Researcher: The target is UPF0122 protein DCF49_09685 from Lachnospiraceae: MEKIVEQGLLYDFYGSLLTRHQQEIYEKVVYENLSLNEIAENEGISKQAVHDLVKRCTAIMRSYEEKLGMIRRFSRIRESAARLKKLASLDAVPDRMAQRLTEIAEEICADLES

The starting antibody Fv, numbered sequentially along each chain, is: VH: EVQLVQSGAEVKKPGASVKVSCKASGYTFTSRFMHWVRQAPGQGLEWIGGIDPSSGRAFYRRKFQGRVTMTADTSTSTVYMELSSLRSEDTAVYYCARLLYIGRRAFDYWGQGTLVTVSS VL: DVQVTQSPSSLSASVGDRVTITCRSSQSLSEYYGFIPLSWYLHKPGKAPQLLIYEASKRASGVPDRFSGSGSGTDFTLTISSLQPEDFATYYCQQIVGALATFGQGTKVEIK

This is the structural model for those sequences.
């Protein structure tokens, strides 16, 4: 179960770099939440073949994350924006500055989501 | 500004079909999945399914498989949900909802809702 | 399929009260880089649902500070620190695993 959250996130960032066939099978895991047995039955291939393909795709995308770090950077930028908003709410921060800082933090988050 | 605008209320007889539209604006239409959720009178929110507009691939809650079809028209930035073999239990307000971007599995923008009434 | 169960199904509270609603997933929702696929919504009759909390604890844009979310694994909590008159509504937790979304049964919050 923990794997499905990781697999979904890896696929969100790196799935477009897989081949079309790899995408079709992997999406059955991450979008349709099918078991490997269900995928094997649907595709008319062995459970081992499905397992090996999914394992290979996951390894490929983990390698991309190791080299590029896009998920890690995305998460760190979101955390930094959240800390900026929290600091802006401190009593020592003048109201005008607090509003401006909060707007900047929200712009950063919106840019990540665009 | 992100907007999801749905088609108007429908009144249908049992056994008929209904097709509800959801037109998206204010963002790249193909960048986000679109989902459908309904609420029958006196009931909670019920997820129906979703579609990836970039591929046209749809995913349905098992309860609705065989009766629901979701499609996307990228030229008009519109998603459609068609529910067939209608029953009185399908009377509900139907919402389209946009999936929040990458890793944030939640619905951030919702359509205004479309009341579908199934009565004889 | 993963199921989520809310409690209580309804509650009554006064303006200013602290309100706590719980949500339990039938499967553990482990995080990866802080991404937990659990969210909370507010829904009033005649209006579209409104996202309050995503990733278990993050407030959506424009949501007041009195709303907070917490939890991990299977157990999650929505807290309203000081209930306001506009907060009477039905609250839903929701998870998305893959593309499959599951809503809790809802908790109706009534103001005394």
């Amino acid at each position: 179960m923990e794997k499905i959250v990781e697999q979904g996130l890896l696929y969100d960032f790196y799935g477009s770099l897989l081949t079309r066939h790899q995408q079709e099978i992997y999406e059955k895991v991450v979008y349709e939440n099918l078991s490997l047995n269900e995928i094997a039955e649907n595709e008319g291939i062995s459970k081992q073949a499905v397992h090996d393909l999914v394992k290979r795709c996951t390894a490929i995308m983990r390698s991309y994350e190791e080299k590029l770090g896009m998920i890690r950077r995305f998460s760190r930028i979101r955390e930094s924006a959240a800390r900026l908003k929290k600091l802006a709410s401190l009593d020592a921060v003048p109201d005008r500055m607090a509003q401006r800082l909060t707007e900047i933090a929200e712009e950063i988050c919106a840019d990540l989501e665009s | 500004e992100v907007q999801l605008v749905q088609s108007g209320a429908e009144v249908k007889k049992p056994g008929a079909s209904v097709k509800v539209s959801c037109k998206a604006s204010g963002y790249t239409f193909t960048s986000r999945f679109m989902h459908w959720v309904r609420q029958a009178p006196g009931q909670g929110l019920e997820w129906i399914g979703g579609i990836d507009p970039s591929s046209g691939r749809a995913f349905y809650r098992r309860k609705f498989q065989g009766r629901v079809t979701m499609t996307a028209d990228t030229s008009t930035s519109t998603v459609y949900m068609e529910l067939s073999s209608l029953r009185s239990e399908d009377t509900a307000v139907y919402y389209c909802a946009r999936l929040l971007y990458i890793g944030r599995r939640a619905f951030d923008y919702w359509g205004q809702g479309t009341l579908v009434t199934v009565s004889s | 399929d993963v199921q989520v169960t809310q409690s209580p199904s309804s509650l009554s509270a006064s303006v200013g009260d602290r309100v706590t609603i719980t949500c339990r997933s039938s499967q553990s929702l482990s995080e990866y880089y802080g991404f937990i696929p659990l969210s909370w919504y507010l829904h009033k009759p005649g209006k579209a649902p409104q996202l309050l909390i995503y990733e278990a604890s993050k407030r959506a844009s424009g949501v007041p500070d009195r709303f907070s979310g917490s939890g991990s694994g299977t157990d999650f909590t929505l807290t309203i620190s000081s209930l306001q008159p506009e907060d009477f509504a039905t609250y839903y937790c929701q998870q998305i695993v893959g593309a499959l979304a599951t809503f809790g049964q809802g908790t109706k919050v009534e103001i005394k």

Modeller: Every structure and outcome here is predicted, and none comes from measurement.

Researcher: What happens with heavy-chain p.Arg104Ala in CDR-H3 and light-chain p.Glu55Tyr in CDR-L2?

Modeller: Computed binding goes down from the start. Two salt bridges disappear, heavy-chain Arg104 to target Glu113 and light-chain Glu55 to target Arg78. Alanine holds no lasting contact and tyrosine only grazes Arg78, so little seems to replace them.

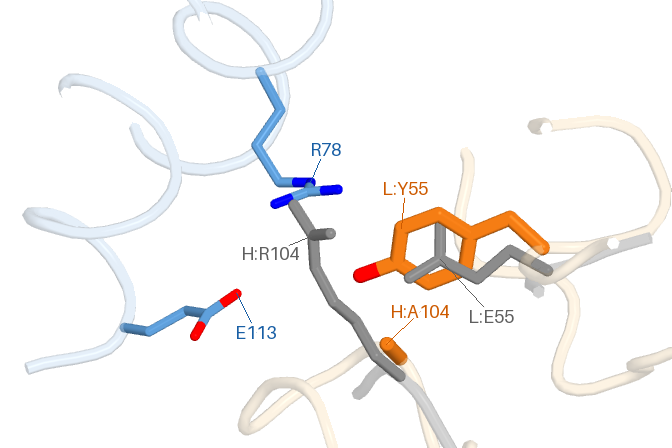
Heavy-chain p.Arg104Ala and light-chain p.Glu55Tyr, with old side chains gray, new ones orange, and target Arg78 and Glu113 blue. Dashes in these pictures mark polar contacts in a single prediction; only those that persist from model to model count as bonds in the text.

Researcher: And light-chain p.Tyr32Asn in CDR-L1 with light-chain p.Glu55Gln?

Modeller: This mutant lowers computed binding. It has no reliable pose, so I can only infer a cost from removing the Glu55 charge and the Tyr32 ring, which lies against target Glu6, Leu9 and Ile71.

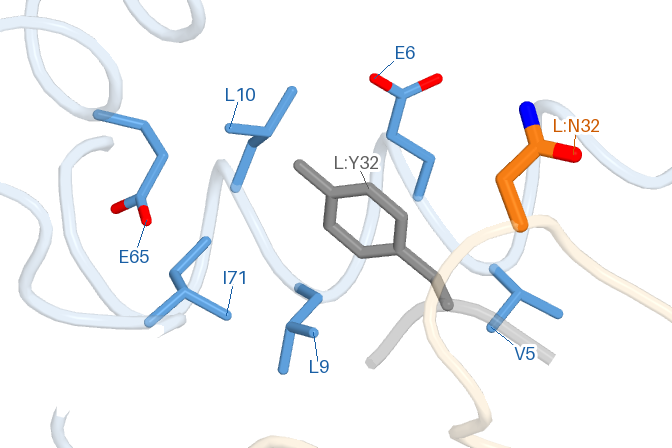
Light-chain p.Tyr32Asn, overlaid on the earlier pose, near target Glu6, Leu9 and Ile71.

Researcher: What about heavy-chain p.Arg57Lys in CDR-H2 and light-chain p.Ala99Gly in CDR-L3?

Modeller: Computed binding drops sharply. In the start, heavy-chain Arg57 pairs with target Glu27, while light-chain Ala99 touches target Tyr31 and hydrogen-bonds to it, backbone to backbone. The mutant's placement is too uncertain for contacts to explain the drop.

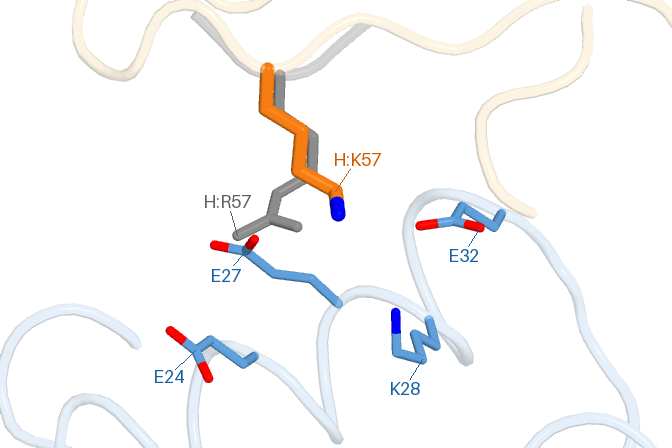
Heavy-chain p.Arg57Lys, overlaid on the earlier pose, near target Glu24, Glu27 and Lys28.

Researcher: How do heavy-chain p.Gly103Leu and light-chain p.Phe35Ile and p.Val97Ala fare?

Modeller: Computed binding goes down, and the pose moves. In CDR-H3, leucine meets target Arg78 but loses glycine's backbone hydrogen bond to target Asp12. In CDR-L1, phenylalanine spans target Leu9, Phe74 and Arg78, whereas the smaller isoleucine keeps only Leu9. The CDR-L3 alanine still reaches target Ile4.

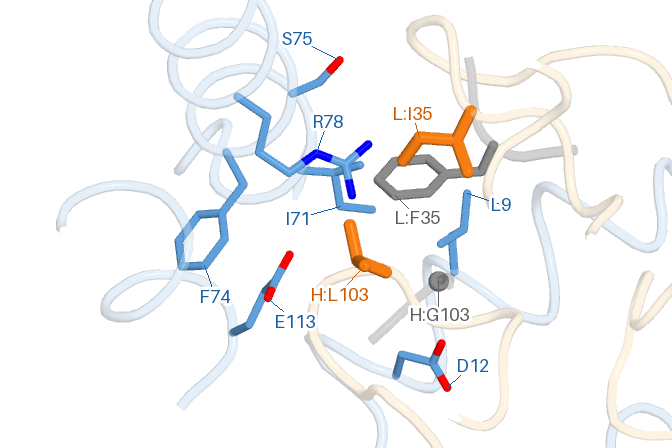
Light-chain p.Phe35Ile and heavy-chain p.Gly103Leu among target Leu9, Asp12, Phe74 and Arg78.

Researcher: What of heavy-chain p.Tyr101Gly in CDR-H3 with light-chain p.Ala99Gly?

Modeller: Computed binding goes up, and both swaps enter the running best. Heavy-chain position 101 gives up most of its contact with target Glu113, and the backbone bond from light-chain 99 moves from target Tyr31 to Val30. The contacts don't explain the gain, though glycine's flexibility may let the loops settle better. The same light-chain swap accompanies the sharp drop with heavy-chain Lys57, which casts suspicion on that lysine.

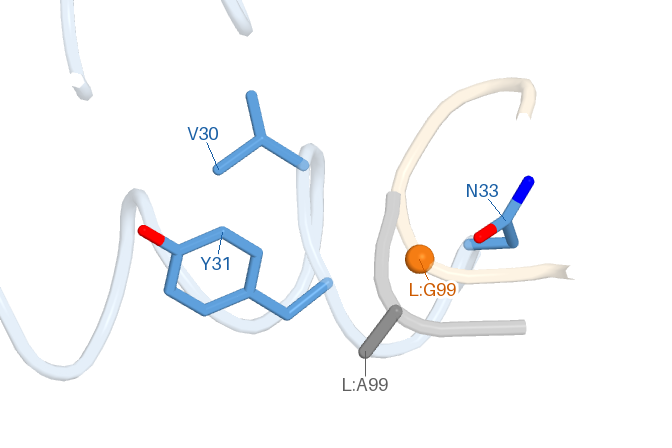
Light-chain p.Ala99Gly beside target Val30, Tyr31 and Asn33.

Researcher: On that background, what do heavy-chain p.Arg57Asn and p.Gly103Leu do with light-chain p.Lys58Gln?

Modeller: They send computed binding far down. Asparagine reduces the salt bridge with target Glu27 to a hydrogen bond. Leucine touches target Phe13, Phe74 and Glu113 but again forfeits the Asp12 bond. Glutamine removes a CDR-L2 positive charge near target Arg78, apparently too little to compensate.

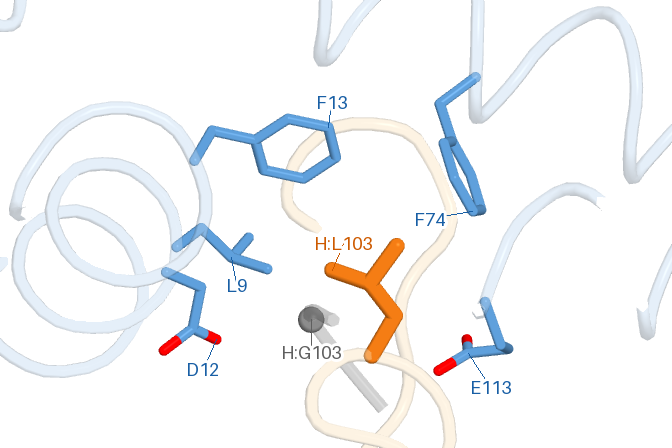
Heavy-chain p.Gly103Leu near target Asp12, Phe13, Phe74 and Glu113.

Researcher: And heavy-chain p.Arg32Lys in CDR-H1 plus heavy-chain p.Gly103Tyr?

Modeller: Computed binding falls. Lysine trades a hydrogen bond to the backbone of target Glu113 for a salt bridge with its side chain. Tyrosine rests on target Phe74 and Arg78, but the Asp12 bond goes and light-chain Phe35 loses Phe74, suggesting that bulk here crowds a neighbour.

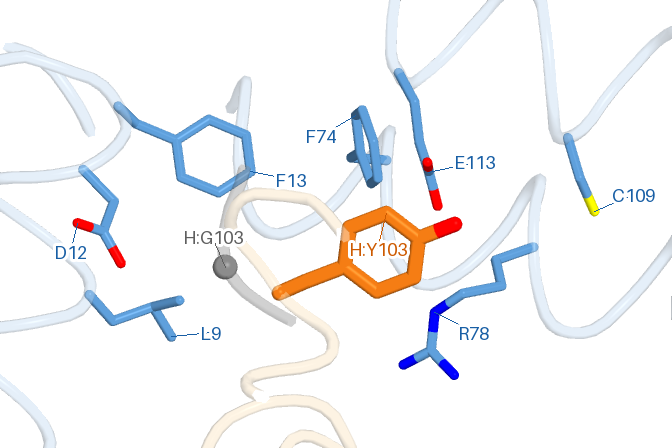
Heavy-chain p.Gly103Tyr near target Asp12, Phe74 and Arg78.

Researcher: What follows from heavy-chain p.Arg57Thr with light-chain p.Tyr33Trp and p.Ser61Thr?

Modeller: A large fall in computed binding, with no dependable pose to interpret. Threonine cannot supply arginine's charge for target Glu27. In the running best, Tyr33 of CDR-L1 lies against target Ile71 and Arg72, while Ser61 of CDR-L2 merely brushes target Glu106.

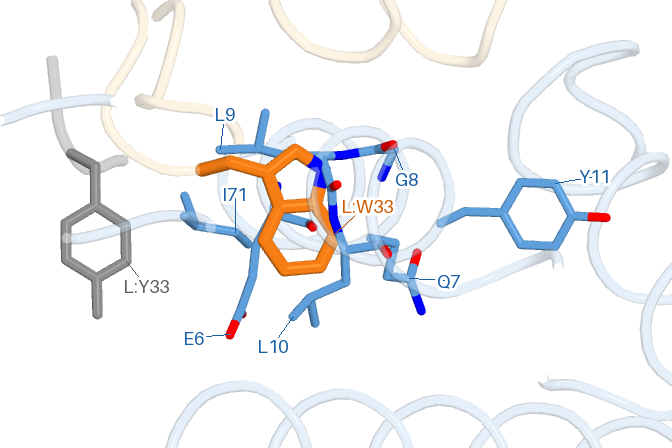
Light-chain p.Tyr33Trp, overlaid on the earlier pose, with target Glu6, Leu9 and Ile71.

Researcher: How about heavy-chain p.Arg57Lys with light-chain p.Tyr32Leu and p.Tyr33Glu?

Modeller: Computed binding goes down steeply, and the antibody shifts. Lysine keeps the bridge to target Glu27 but sits near the like-charged target Lys28. Leucine retains target Leu9 while losing Glu6 and Ile71. Glutamate preserves the contacts of light-chain Tyr33, so the other two swaps are likelier causes.

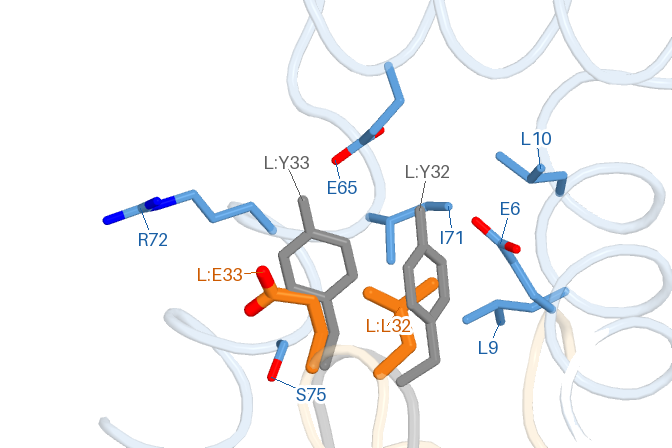
Light-chain p.Tyr32Leu and p.Tyr33Glu with target Glu6, Leu9, Ile71 and Arg72.

Researcher: What about light-chain p.Ser30Thr and p.Gly34Ile in CDR-L1, with p.Arg59Tyr in CDR-L2?

Modeller: Computed binding ends up far lower. The original serine touches target Glu2, while the glycine and arginine only skim target Arg78 and Lys85, respectively. A branched isoleucine might distort the loop, but without a trustworthy pose that is conjecture.

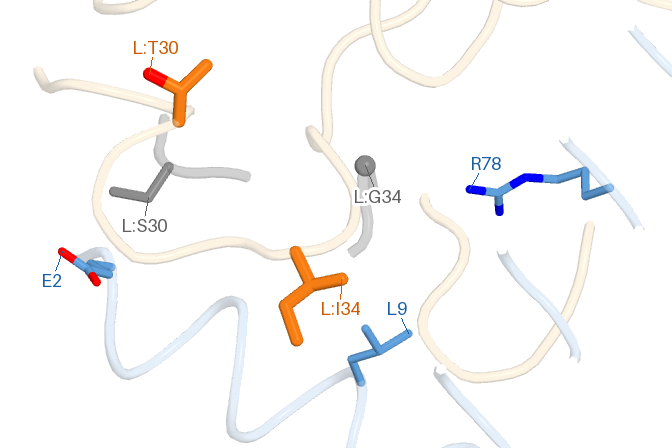
Light-chain p.Gly34Ile and p.Ser30Thr, overlaid on the earlier pose, with target Glu2, Leu9 and Arg78.

Researcher: And light-chain p.Tyr32Trp together with light-chain p.Ser61Asp?

Modeller: Computed binding holds about level, so neither is kept. Tryptophan retains tyrosine's contacts and adds target Leu10, suggesting this helical patch accepts another aromatic ring. Aspartate bridges to target Lys85 but approaches the negative target Glu106, and those effects may cancel.

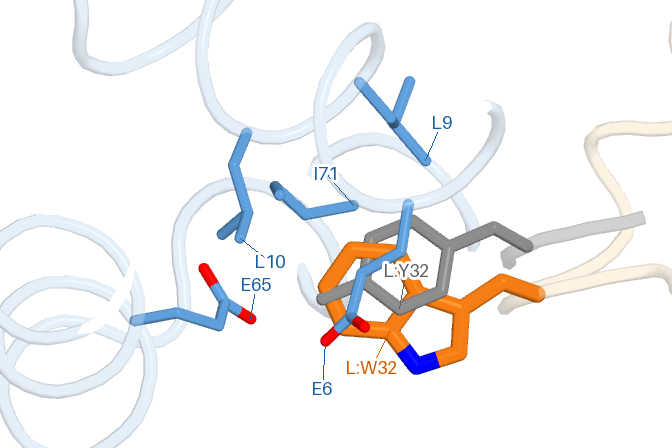
Light-chain p.Tyr32Trp against target Glu6, Leu9, Leu10 and Ile71.

Researcher: Suppose light-chain p.Ser61Asp comes with heavy-chain p.Phe33His in CDR-H1?

Modeller: Computed binding rises, making this the running best. Aspartate has the same mixed charge contacts, and histidine sits against target Tyr31 as phenylalanine does. A more polar ring may suit that spot, but neither swap appears alone, so the credit is uncertain.

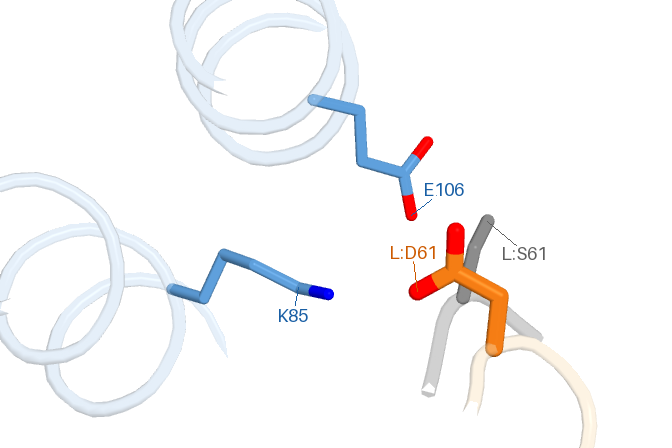
Light-chain p.Ser61Asp with target Lys85 and Glu106.

Researcher: What does heavy-chain p.Arg57Gly do alongside light-chain p.Asp61Gly and p.Val97Ala?

Modeller: The mutant takes computed binding down. Heavy-chain Arg57 now hydrogen-bonds to target Gln23, lies along Glu24 and bridges to Glu27, all of which glycine loses. The light-chain bridge to target Lys85 also goes, and alanine's contact with target Ile4 apparently cannot make up the difference.

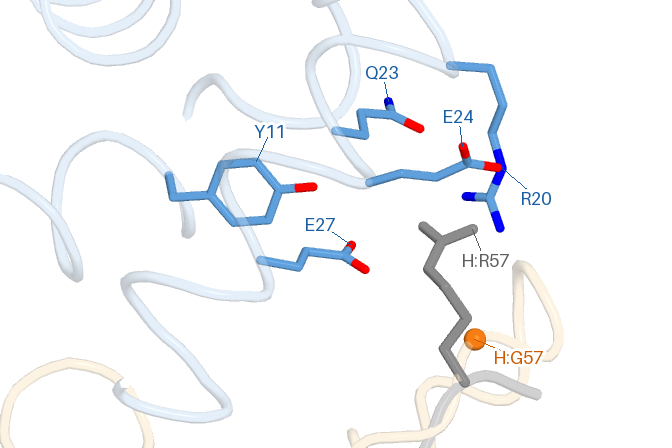
Heavy-chain p.Arg57Gly facing target Gln23, Glu24 and Glu27.

Researcher: And heavy-chain p.Arg57Trp with light-chain p.Tyr32Leu?

Modeller: Computed binding drops a long way. Tryptophan touches target Glu27 without balancing its charge, and the Gln23 and Glu24 contacts vanish. Leucine keeps target Leu9 but exchanges Glu6 for Met1. Bulk alone seems a poor substitute for arginine on this acidic helix.

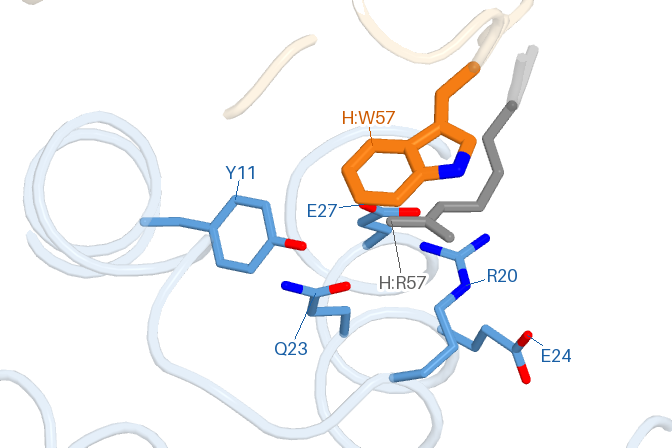
Heavy-chain p.Arg57Trp facing target Gln23, Glu24 and Glu27.

Researcher: What happens with heavy-chain p.Arg104Leu and light-chain p.Lys58Tyr and p.Asp61Ser?

Modeller: Computed binding goes up, and all three are kept. Two positive charges leave the vicinity of target Arg78. Leucine lies against target Phe74 and Glu113, and tyrosine against target Arg78 and Ala82. Less repulsion and added packing plausibly outweigh the lost bridges to target Glu113 and Lys85. The earlier alanine at heavy-chain 104 also removes the charge, but offers no packing and comes with the loss of light-chain Glu55.

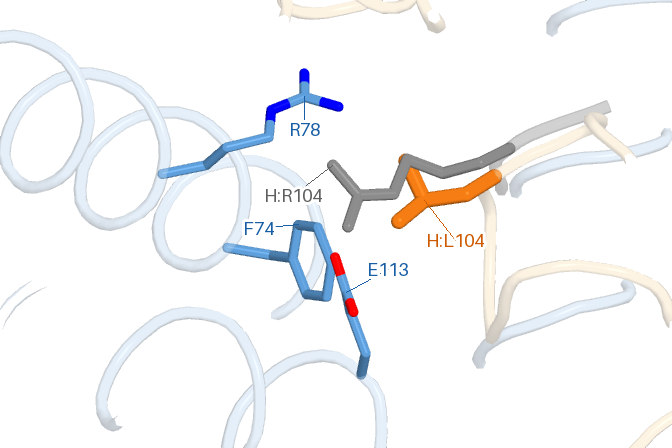
Heavy-chain p.Arg104Leu among target Phe74, Arg78 and Glu113.

Researcher: Which design is best overall?

Modeller: That last mutant, carrying heavy-chain p.Phe33His, p.Tyr101Gly and p.Arg104Leu with light-chain p.Lys58Tyr and p.Ala99Gly. Its computed binding is far above the start's, with moderate confidence in the interface. Its sequence is: VH: EVQLVQSGAEVKKPGASVKVSCKASGYTFTSRHMHWVRQAPGQGLEWIGGIDPSSGRAFYRRKFQGRVTMTADTSTSTVYMELSSLRSEDTAVYYCARLLGIGLRAFDYWGQGTLVTVSS VL: DVQVTQSPSSLSASVGDRVTITCRSSQSLSEYYGFIPLSWYLHKPGKAPQLLIYEASYRASGVPDRFSGSGSGTDFTLTISSLQPEDFATYYCQQIVGGLATFGQGTKVEIK

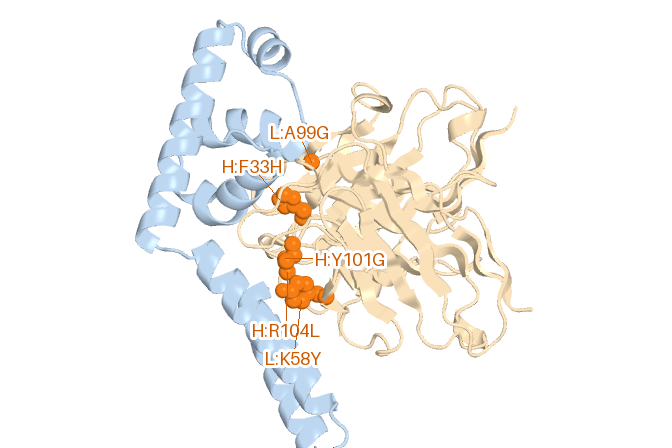
The final complex, with the target pale blue, the antibody pale orange and side chains differing from the start as orange spheres.

Researcher: So what does this target want from a binder?

Modeller: The swaps come in groups, so preferences at single positions are inferences. On the heavy chain, the predictions favor Arg57 against the acidic helix around target Glu27, and Gly103 bonding to target Asp12, which also pairs with heavy-chain Arg105. A ring at heavy-chain 33 meets target Tyr31, and a hydrophobic leucine at 104 meets target Phe74.

On the light chain, they favor aromatics at 32, 33 and 35 over target Leu9, Ile71 and Phe74, with acidic Glu55 and neutral Tyr58 beside target Arg78. Glycine is accommodated at heavy-chain 101 and light-chain 99.

The predictions argue against replacing heavy-chain Arg57, even with lysine, adding bulk at heavy-chain 103, losing the ring at light-chain 32 or the charge at light-chain 55, and crowding target Arg78 with positive side chains.